Designing a nanobody against a CopC domain-containing protein

The surface this nanobody covers is a patch of beta strands and adjoining loops on a CopC domain-containing protein from Caulobacterales. Small side chains, mostly alanine, serine and threonine, lie among a few charged ones. Every structure and binding outcome here comes from computation, not measurement.

Target sequence: MPIKIKTQRTGRAVLMSVGLLCASFAMAQAHTMERAVSIASNAVLQTAPETFTVSYVHPARFGSVQLRTATGETVPIRYQPPANATTTFTIPLPKLAPDSYRLTWRVIAEDGHVMTGNVTFTIARR

Starting nanobody: DVQLQASGGGSVQAGGSLRLSCVASQNIISTSVMGWYRQVPGSQRERVALIYLDIIDYAGSVEGRFTISRDNAKNSIYLQMNNLKPEDSAVYYCRATYDDFYWGQGTQVTVSS

Backbone model:
Amino acid sequence: MPIKIKTQRTGRAVLMSVGLLCASFAMAQAHTMERAVSIASNAVLQTAPETFTVSYVHPARFGSVQLRTATGETVPIRYQPPANATTTFTIPLPKLAPDSYRLTWRVIAEDGHVMTGNVTFTIARR
Amino acid sequence: DVQLQASGGGSVQAGGSLRLSCVASQNIISTSVMGWYRQVPGSQRERVALIYLDIIDYAGSVEGRFTISRDNAKNSIYLQMNNLKPEDSAVYYCRATYDDFYWGQGTQVTVSS
Repeated sequence: MPIKIKTQRTGRAVLMSVGLLCASFAMAQAHTMERAVSIASNAVLQTAPETFTVSYVHPARFGSVQLRTATGETVPIRYQPPANATTTFTIPLPKLAPDSYRLTWRVIAEDGHVMTGNVTFTIARR
Repeated sequence: DVQLQASGGGSVQAGGSLRLSCVASQNIISTSVMGWYRQVPGSQRERVALIYLDIIDYAGSVEGRFTISRDNAKNSIYLQMNNLKPEDSAVYYCRATYDDFYWGQGTQVTVSS
């Protein structure tokens, strides 16, 4: 049973599936599309997330991130990105009130091209 | 291209009721976050209510008085506003999230003392 497929067997997947399985599945799907994100676009969340994570197949340097409300107000983000190129960026989010948000980021690929990403998400109590 | 048309504003006395409507040009009501916002001159636009599937959220100032609803067959959302107060006077906007944020034109609500 010592194979990576075995660790995804129902027994262990069940323990991970409480929260990790959904995150793993979302990361895998985003990877197939050249990146993985911790908040899918158009997600509706009942609890404000504390972070946003984006991962890429190849190392990149962080460029910028901006968070805006539905009305266009900029929400400040305080993020100290890695100094060197890396594959994963975990961006802390401020405490977000119920509303819709657009998160936009830019990273710089190894060949110097700028890659832009964005997600919209909504925080709704209930 | 998403177009939203809001209507149903008007003038009422305090304690009165109004019902706002917003019709979308595409069949997006059941699959998008829809909402109502309002703006008093000189202030920022503020969230009033949001709806997505079974999830509904209200601003605290309107909870218990306002009800958001949808009609998928008419591609519309509504805002039933009861027990209106002068501080509810504003231009009301509907909004949809699709691949970006889309706004309708506003409809004026005026509540007299």

Residues are numbered sequentially along each chain, not by an antibody scheme. Each step makes replacements in the template, the best nanobody so far, which changes only when a variant improves on it.

Q: Binder Tyr52, in CDR2, rests on target Val44. Binder Asp57 touches target Ala124 and holds Arg125 by a salt bridge and a hydrogen bond to its backbone. How does Tyr52Met + Asp57Glu fare?

A: The calculation disfavors it and finds no reliable pose. The acid keeps its charge, so altered shape or reach may matter, but neither replacement can be singled out.

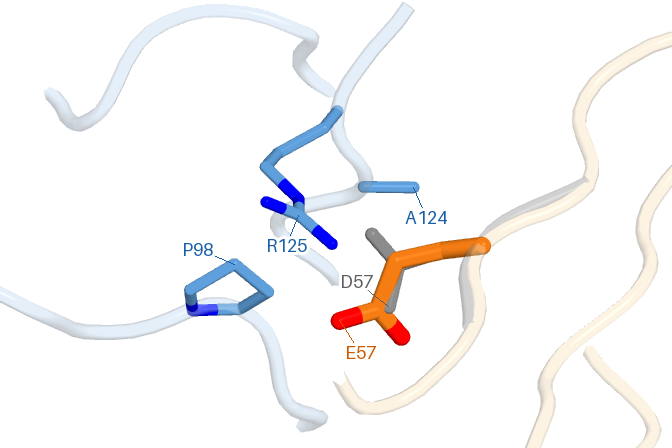
Asp57Glu overlaid on the template's pose near target Ala124 and Arg125, with the old side chain gray, the new orange and target residues blue. Here and below, any dashes link polar atoms that lie close in one sampled model; the discussion ignores those that don't recur across predictions.

Q: Binder Leu50 lies against target Asp99, binder Asp57 pairs with target Arg125, and binder Arg95 touches target Ala70 and hydrogen-bonds to Ser100. What follows from Leu50Gly + Asp57Asn + Arg95His?

A: This step is disfavored, and its placement is uncertain. Removing a packing side chain and a salt bridge together may leave too little support.

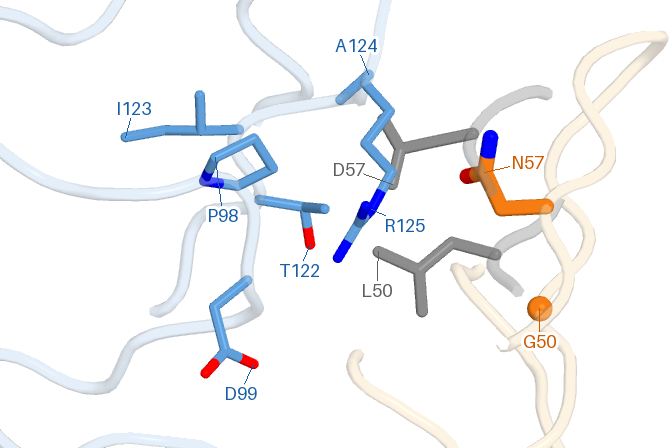
Asp57Asn and Leu50Gly, with target Asp99, Ala124 and Arg125.

Q: What about Asp57Glu + Arg95Trp, which lengthens the acid facing target Arg125 and puts an aromatic ring by target Ala70 and Ser100?

A: The calculation is about indifferent, so the template stays. Glu57 keeps the hydrogen bond to target Arg125, and Trp95 covers target Ala70 and Ser100. New hydrogen bonds to target Asn42 may offset those lost to Pro98 and Asp99.

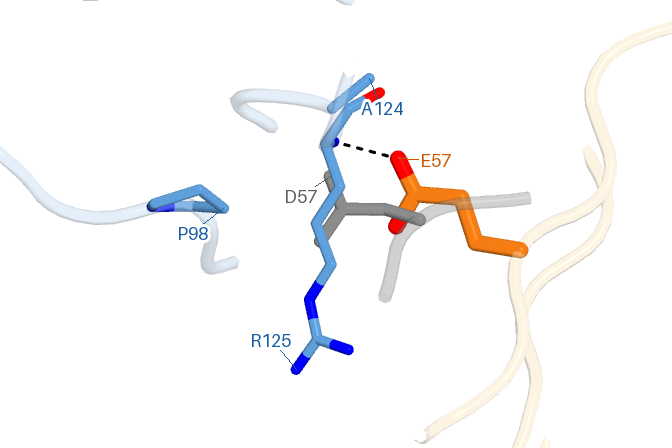
Asp57Glu beside target Pro98, Ala124 and Arg125.

Q: Binder Tyr52 meets target Val44, the backbone of binder Tyr58 hydrogen-bonds to target Arg125, and binder Asp99 grazes target Arg102. What does Tyr52Asn + Tyr58Phe + Asp99Arg do?

A: It is disfavored, with no dependable pose. Less packing on target Val44 or repulsion from Arg102 could be responsible.

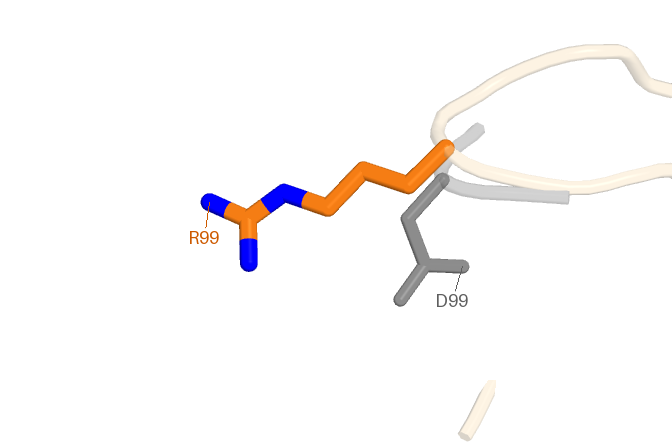
Asp99Arg in the binder, with no target residue near enough to draw.

Q: Binder Phe101, in CDR3, nestles among target Ala70, Ser100, Tyr101, Arg102 and Thr120. Binder Leu50 meets target Asp99, and binder Tyr98 brushes target Asn42. How does Leu50Phe + Tyr98Gln + Phe101Met compare?

A: The calculation disfavors the trio and cannot place it with confidence. Flexible methionine may be a poor substitute for a well-surrounded ring, though the other replacements could contribute.

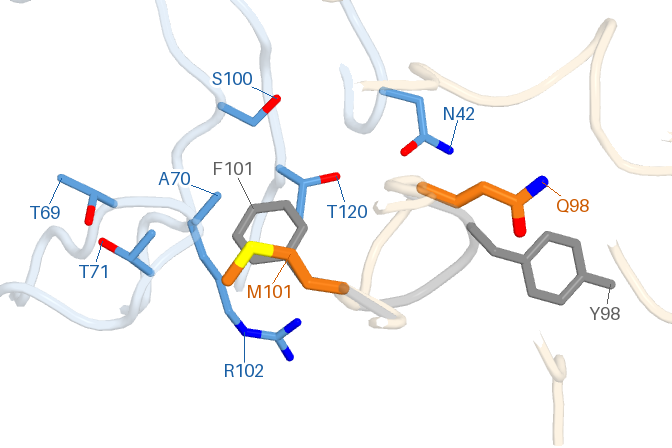
Phe101Met and Tyr98Gln overlaid on the template's pose, with target Asn42, Ala70 and Arg102.

Q: Binder Thr97 only skims target Asn42, Ser100 and Thr120, while binder Asp57 and Arg95 still face target Arg125 and Ser100, respectively. What comes of Asp57Glu + Arg95Trp + Thr97Ser?

A: It is strongly favored and becomes the template. Ser97 and the backbone of binder Tyr98 both hydrogen-bond to target Thr120, and binder Arg47 bonds to target Ser100. The other two replacements were neutral as a pair, so Thr97Ser makes the difference in this setting. Shedding a methyl group probably lets the loop settle against the target strand.

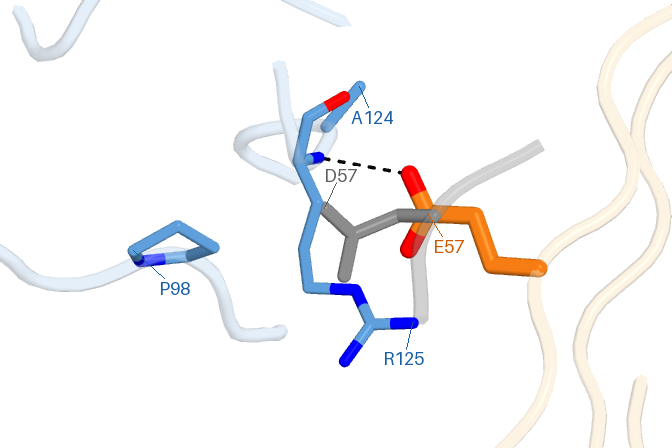
Asp57Glu with target Pro98, Ala124 and Arg125.

Q: Binder Asp100 forms a salt bridge with target Arg102, which binder Phe101 also touches, and binder Tyr52 remains on target Val44. How does Tyr52Ile + Asp100Tyr + Phe101Ile fare?

A: Strongly disfavored, it has no trustworthy pose. Losing both the charge pair and the neighboring phenyl ring plausibly unseats CDR3.

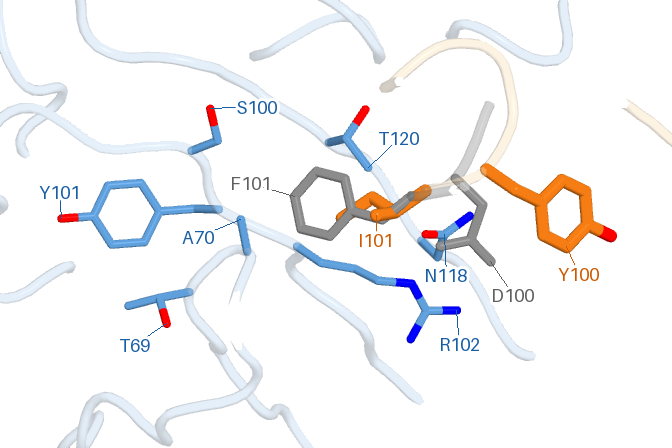
Phe101Ile and Asp100Tyr overlaid on the template's pose, with target Ala70, Arg102 and Thr120.

Q: Binder Leu50 now just brushes target Ser100 and Thr122, while binder Tyr52 leans on target Val44. What does Leu50Val + Tyr52Met bring?

A: The calculation favors it, and both replacements enter the template. Val50 makes no lasting contact, but Met52 spans target Val44, Thr122 and Ala124, and binder Tyr37 reaches target Ala70. A flexible hydrophobic chain seems to suit these small residues. Met52 also appeared in the disfavored first step, so its value probably depends on its surroundings.

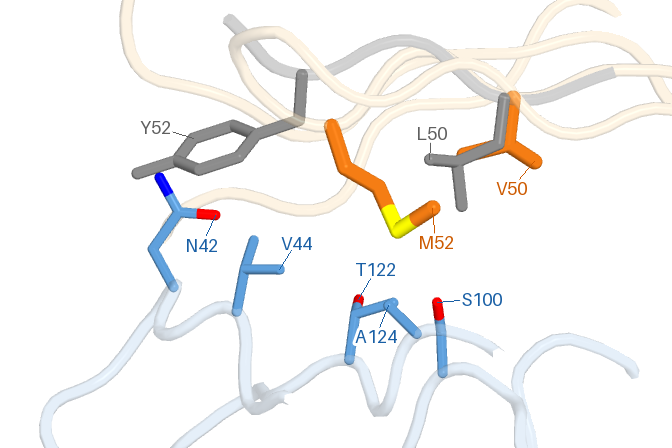
Tyr52Met and Leu50Val, with target Val44, Thr122 and Ala124.

Q: Binder Met52 covers that patch, binder Ile55 grazes target Gln46 and Ala124, and the backbone of binder Asp99 hydrogen-bonds to target Asn118. What happens with Met52Gly + Ile55Thr + Asp99Gly?

A: This step is heavily disfavored. Gly52 scarcely reaches target Val44, although Thr55 now touches it, and the binder's backbone bonds to target Asn118 and Thr120 disappear. Lost packing and a looser CDR3 likely outweigh new bonds to target Asn42 and Ile123.

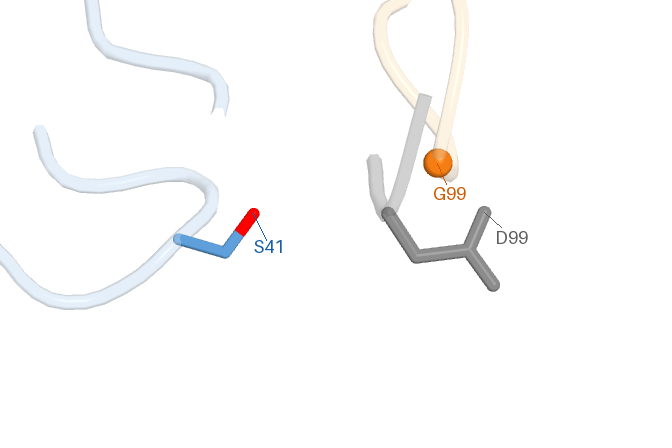
Asp99Gly in the binder, with target Ser41.

Q: Binder Glu57 pairs with target Arg125, and the backbones of binder Tyr98 and Asp99 bond to target Thr120 and Asn118. Where does Glu57Phe + Tyr98Ile + Asp99Gly lead?

A: The calculation disfavors it sharply and settles on no clear pose. Phenylalanine cannot form a salt bridge, and glycine may slacken the loop.

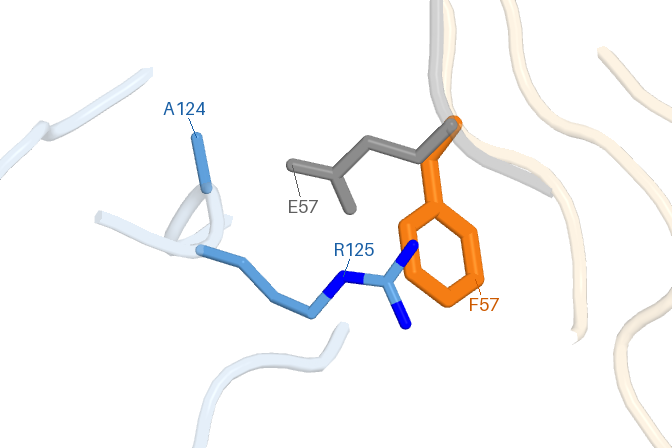
Glu57Phe overlaid on the template's pose, with target Ala124 and Arg125.

Q: Binder Ser32 lightly touches target Asn42, while binder Ser97 and Asp99 bond to target Thr120 and Asn118. How about Ser32Lys + Ser97Arg + Asp99Glu?

A: It is disfavored by a wide margin, and its pose is unresolved. Arginine is probably too bulky for the serine's place, though all three side chains grow.

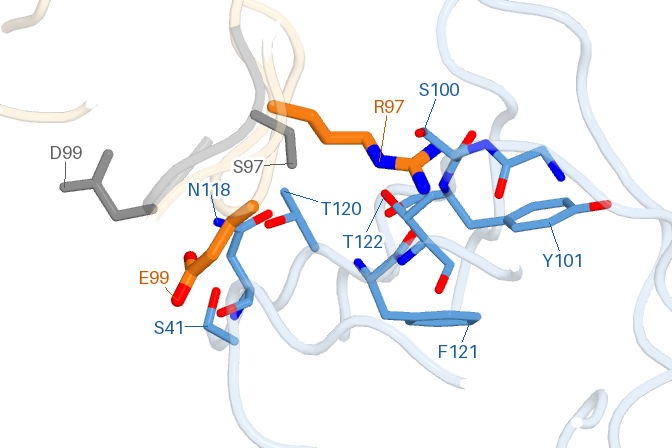
Ser97Arg and Asp99Glu overlaid on the template's pose, with target Asn118, Thr120 and Thr122.

Q: Binder Tyr58 bonds through its backbone to target Arg125, and binder Ser97 and Tyr98 both bond to target Thr120. What is the effect of Tyr58Leu + Ser97Gly + Tyr98Phe?

A: The variant is strongly disfavored, and no convincing complex emerges. Glycine lacks the serine's bonding hydroxyl, which may be the cause, and the tyrosines may also support the binder's shape.

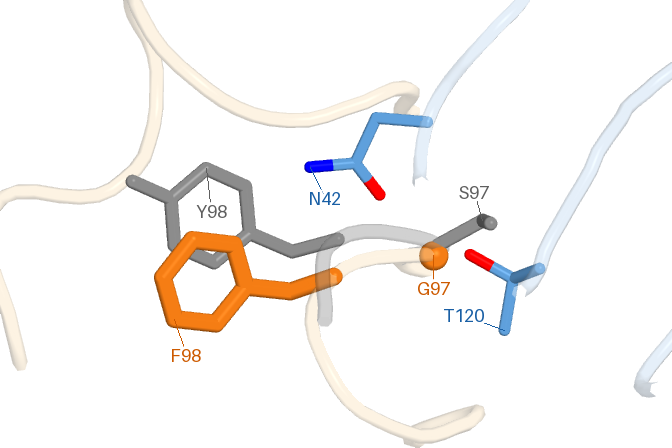
Tyr98Phe and Ser97Gly, with target Asn42 and Thr120.

Q: Binder Glu57 and Tyr58 hold target Arg125, and binder Asp100 pairs with target Arg102. How does Glu57Gln + Tyr58Arg + Asp100Phe compare?

A: The calculation heavily disfavors it, leaving the pose in doubt. Removing two acids and adding a positive charge likely suits these target arginines poorly.

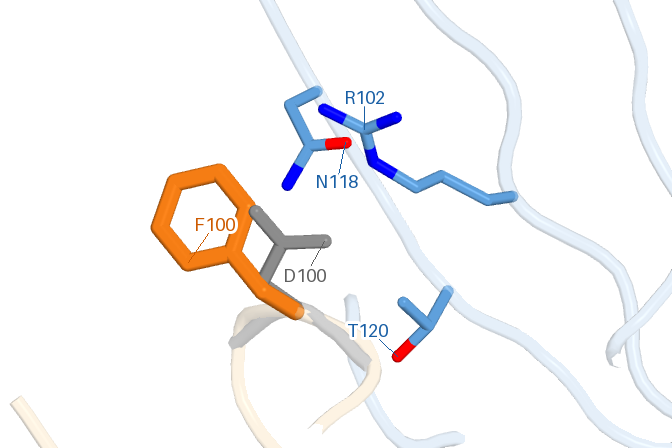
Asp100Phe overlaid on the template's pose, with target Arg102, Asn118 and Thr120.

Q: Binder Trp95 lies over target Ala70 and Ser100, while the backbones of binder Tyr58 and Asp99 bond to target Arg125 and Asn118. What does Tyr58Phe + Trp95Thr + Asp99Glu do?

A: It is greatly disfavored and cannot be placed reliably. Losing the broad tryptophan ring is the likeliest cause, but the two milder replacements are never tested alone.

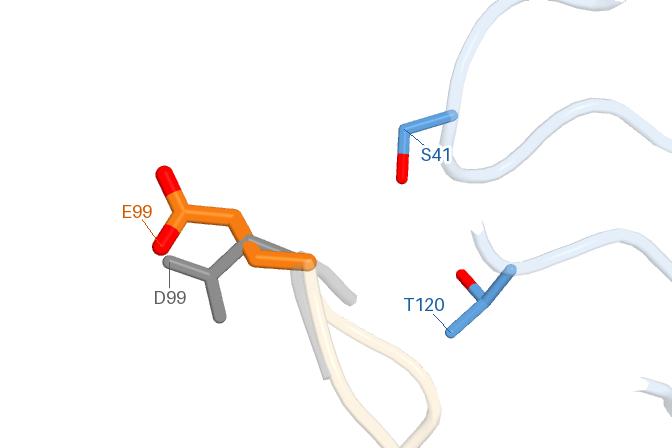
Asp99Glu overlaid on the template's pose, with target Ser41 and Thr120.

Q: Binder Ser32, in CDR1, grazes target Asn42, binder Leu53 has no regular partner, and binder Ile55 skims target Gln46 and Ala124. What comes of Ser32Ile + Leu53Gly + Ile55Thr?

A: Favored by the calculation, it becomes the template. Ile32 and binder Tyr98 press against target Asn42, and the Tyr98 backbone gains a hydrogen bond to target Ser41. A closer fit to this loop may explain the gain. Gly53 and Thr55 make no persistent contacts, so their part is unclear.

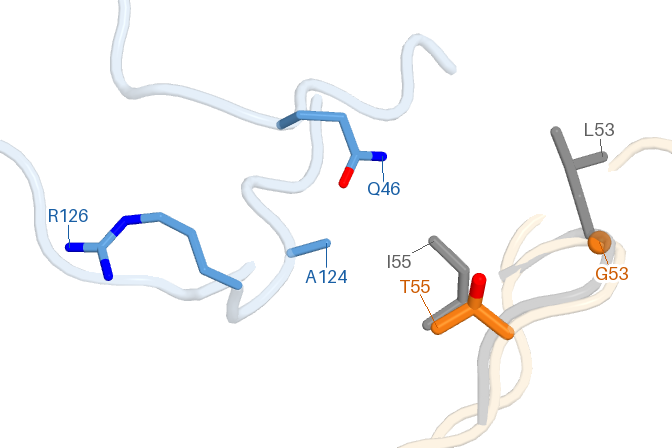
Ile55Thr and Leu53Gly, with target Gln46, Ala124 and Arg126.

Q: Binder Glu57, Ser97 and Asp100 make polar contacts with target Arg125, Thr120 and Arg102, respectively. How does Glu57Gln + Ser97Asn + Asp100Leu fare?

A: The calculation strongly disfavors it and gives no firm pose. Leucine cannot keep the salt bridge to target Arg102, and asparagine may crowd Thr120.

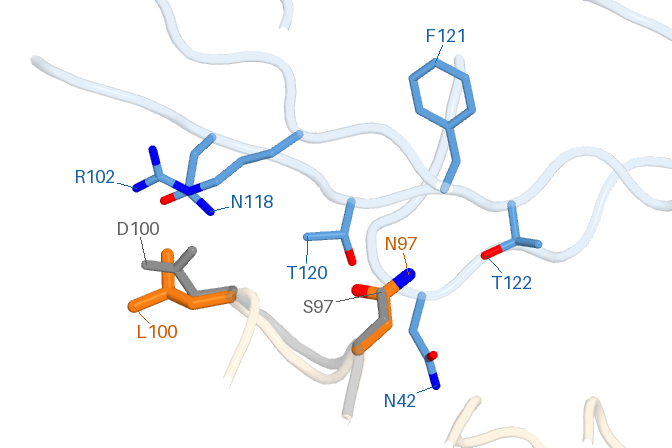
Ser97Asn and Asp100Leu overlaid on the template's pose, with target Arg102 and Thr120.

The best design overall, strongly favored over the start by the calculation, carries Ser32Ile + Leu50Val + Tyr52Met + Leu53Gly + Ile55Thr + Asp57Glu + Arg95Trp + Thr97Ser.

Its sequence: DVQLQASGGGSVQAGGSLRLSCVASQNIISTIVMGWYRQVPGSQRERVAVIMGDTIEYAGSVEGRFTISRDNAKNSIYLQMNNLKPEDSAVYYCWASYDDFYWGQGTQVTVSS

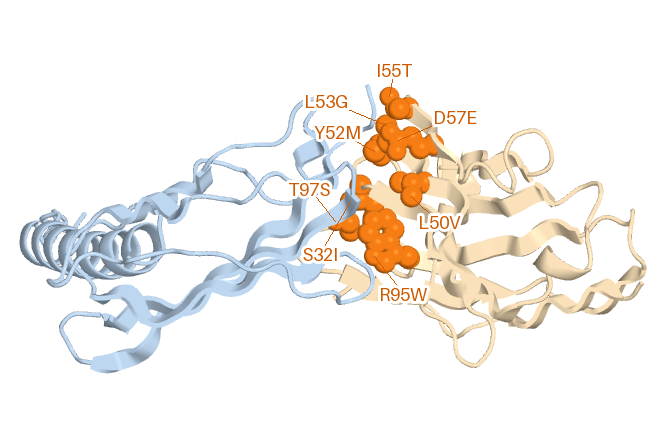
The whole final complex, with the target pale blue, the binder pale orange and side chains that differ from the start as orange spheres.

The predictions favor a binder whose CDR3 carries much of the interface. The clearest evidence is for a small serine at binder position 97, bonding to target Thr120. Around it, they favor aromatic rings at binder positions 95 and 101 over target Ala70 and Ser100, an acid at binder position 100 for target Arg102, and a backbone at binder positions 98 and 99 that bonds to target Ser41, Thr120 and Asn118.

Elsewhere, the favored binder sets a flexible hydrophobic residue at position 52 on target Val44, Thr122 and Ala124, an acid at 57 and the backbone of 58 by target Arg125, and isoleucine at 32 against target Asn42. Its framework helps too, with Tyr37 on target Ala70 and Thr71, and Arg47 paired with target Asp99.

Because replacements came in groups, most of these preferences are inferences. With that caution, the predictions argue against removing the acids that face the target's arginines, giving up the rings at binder positions 95 and 101, enlarging residue 97, or placing glycine at 52, 97 or 99.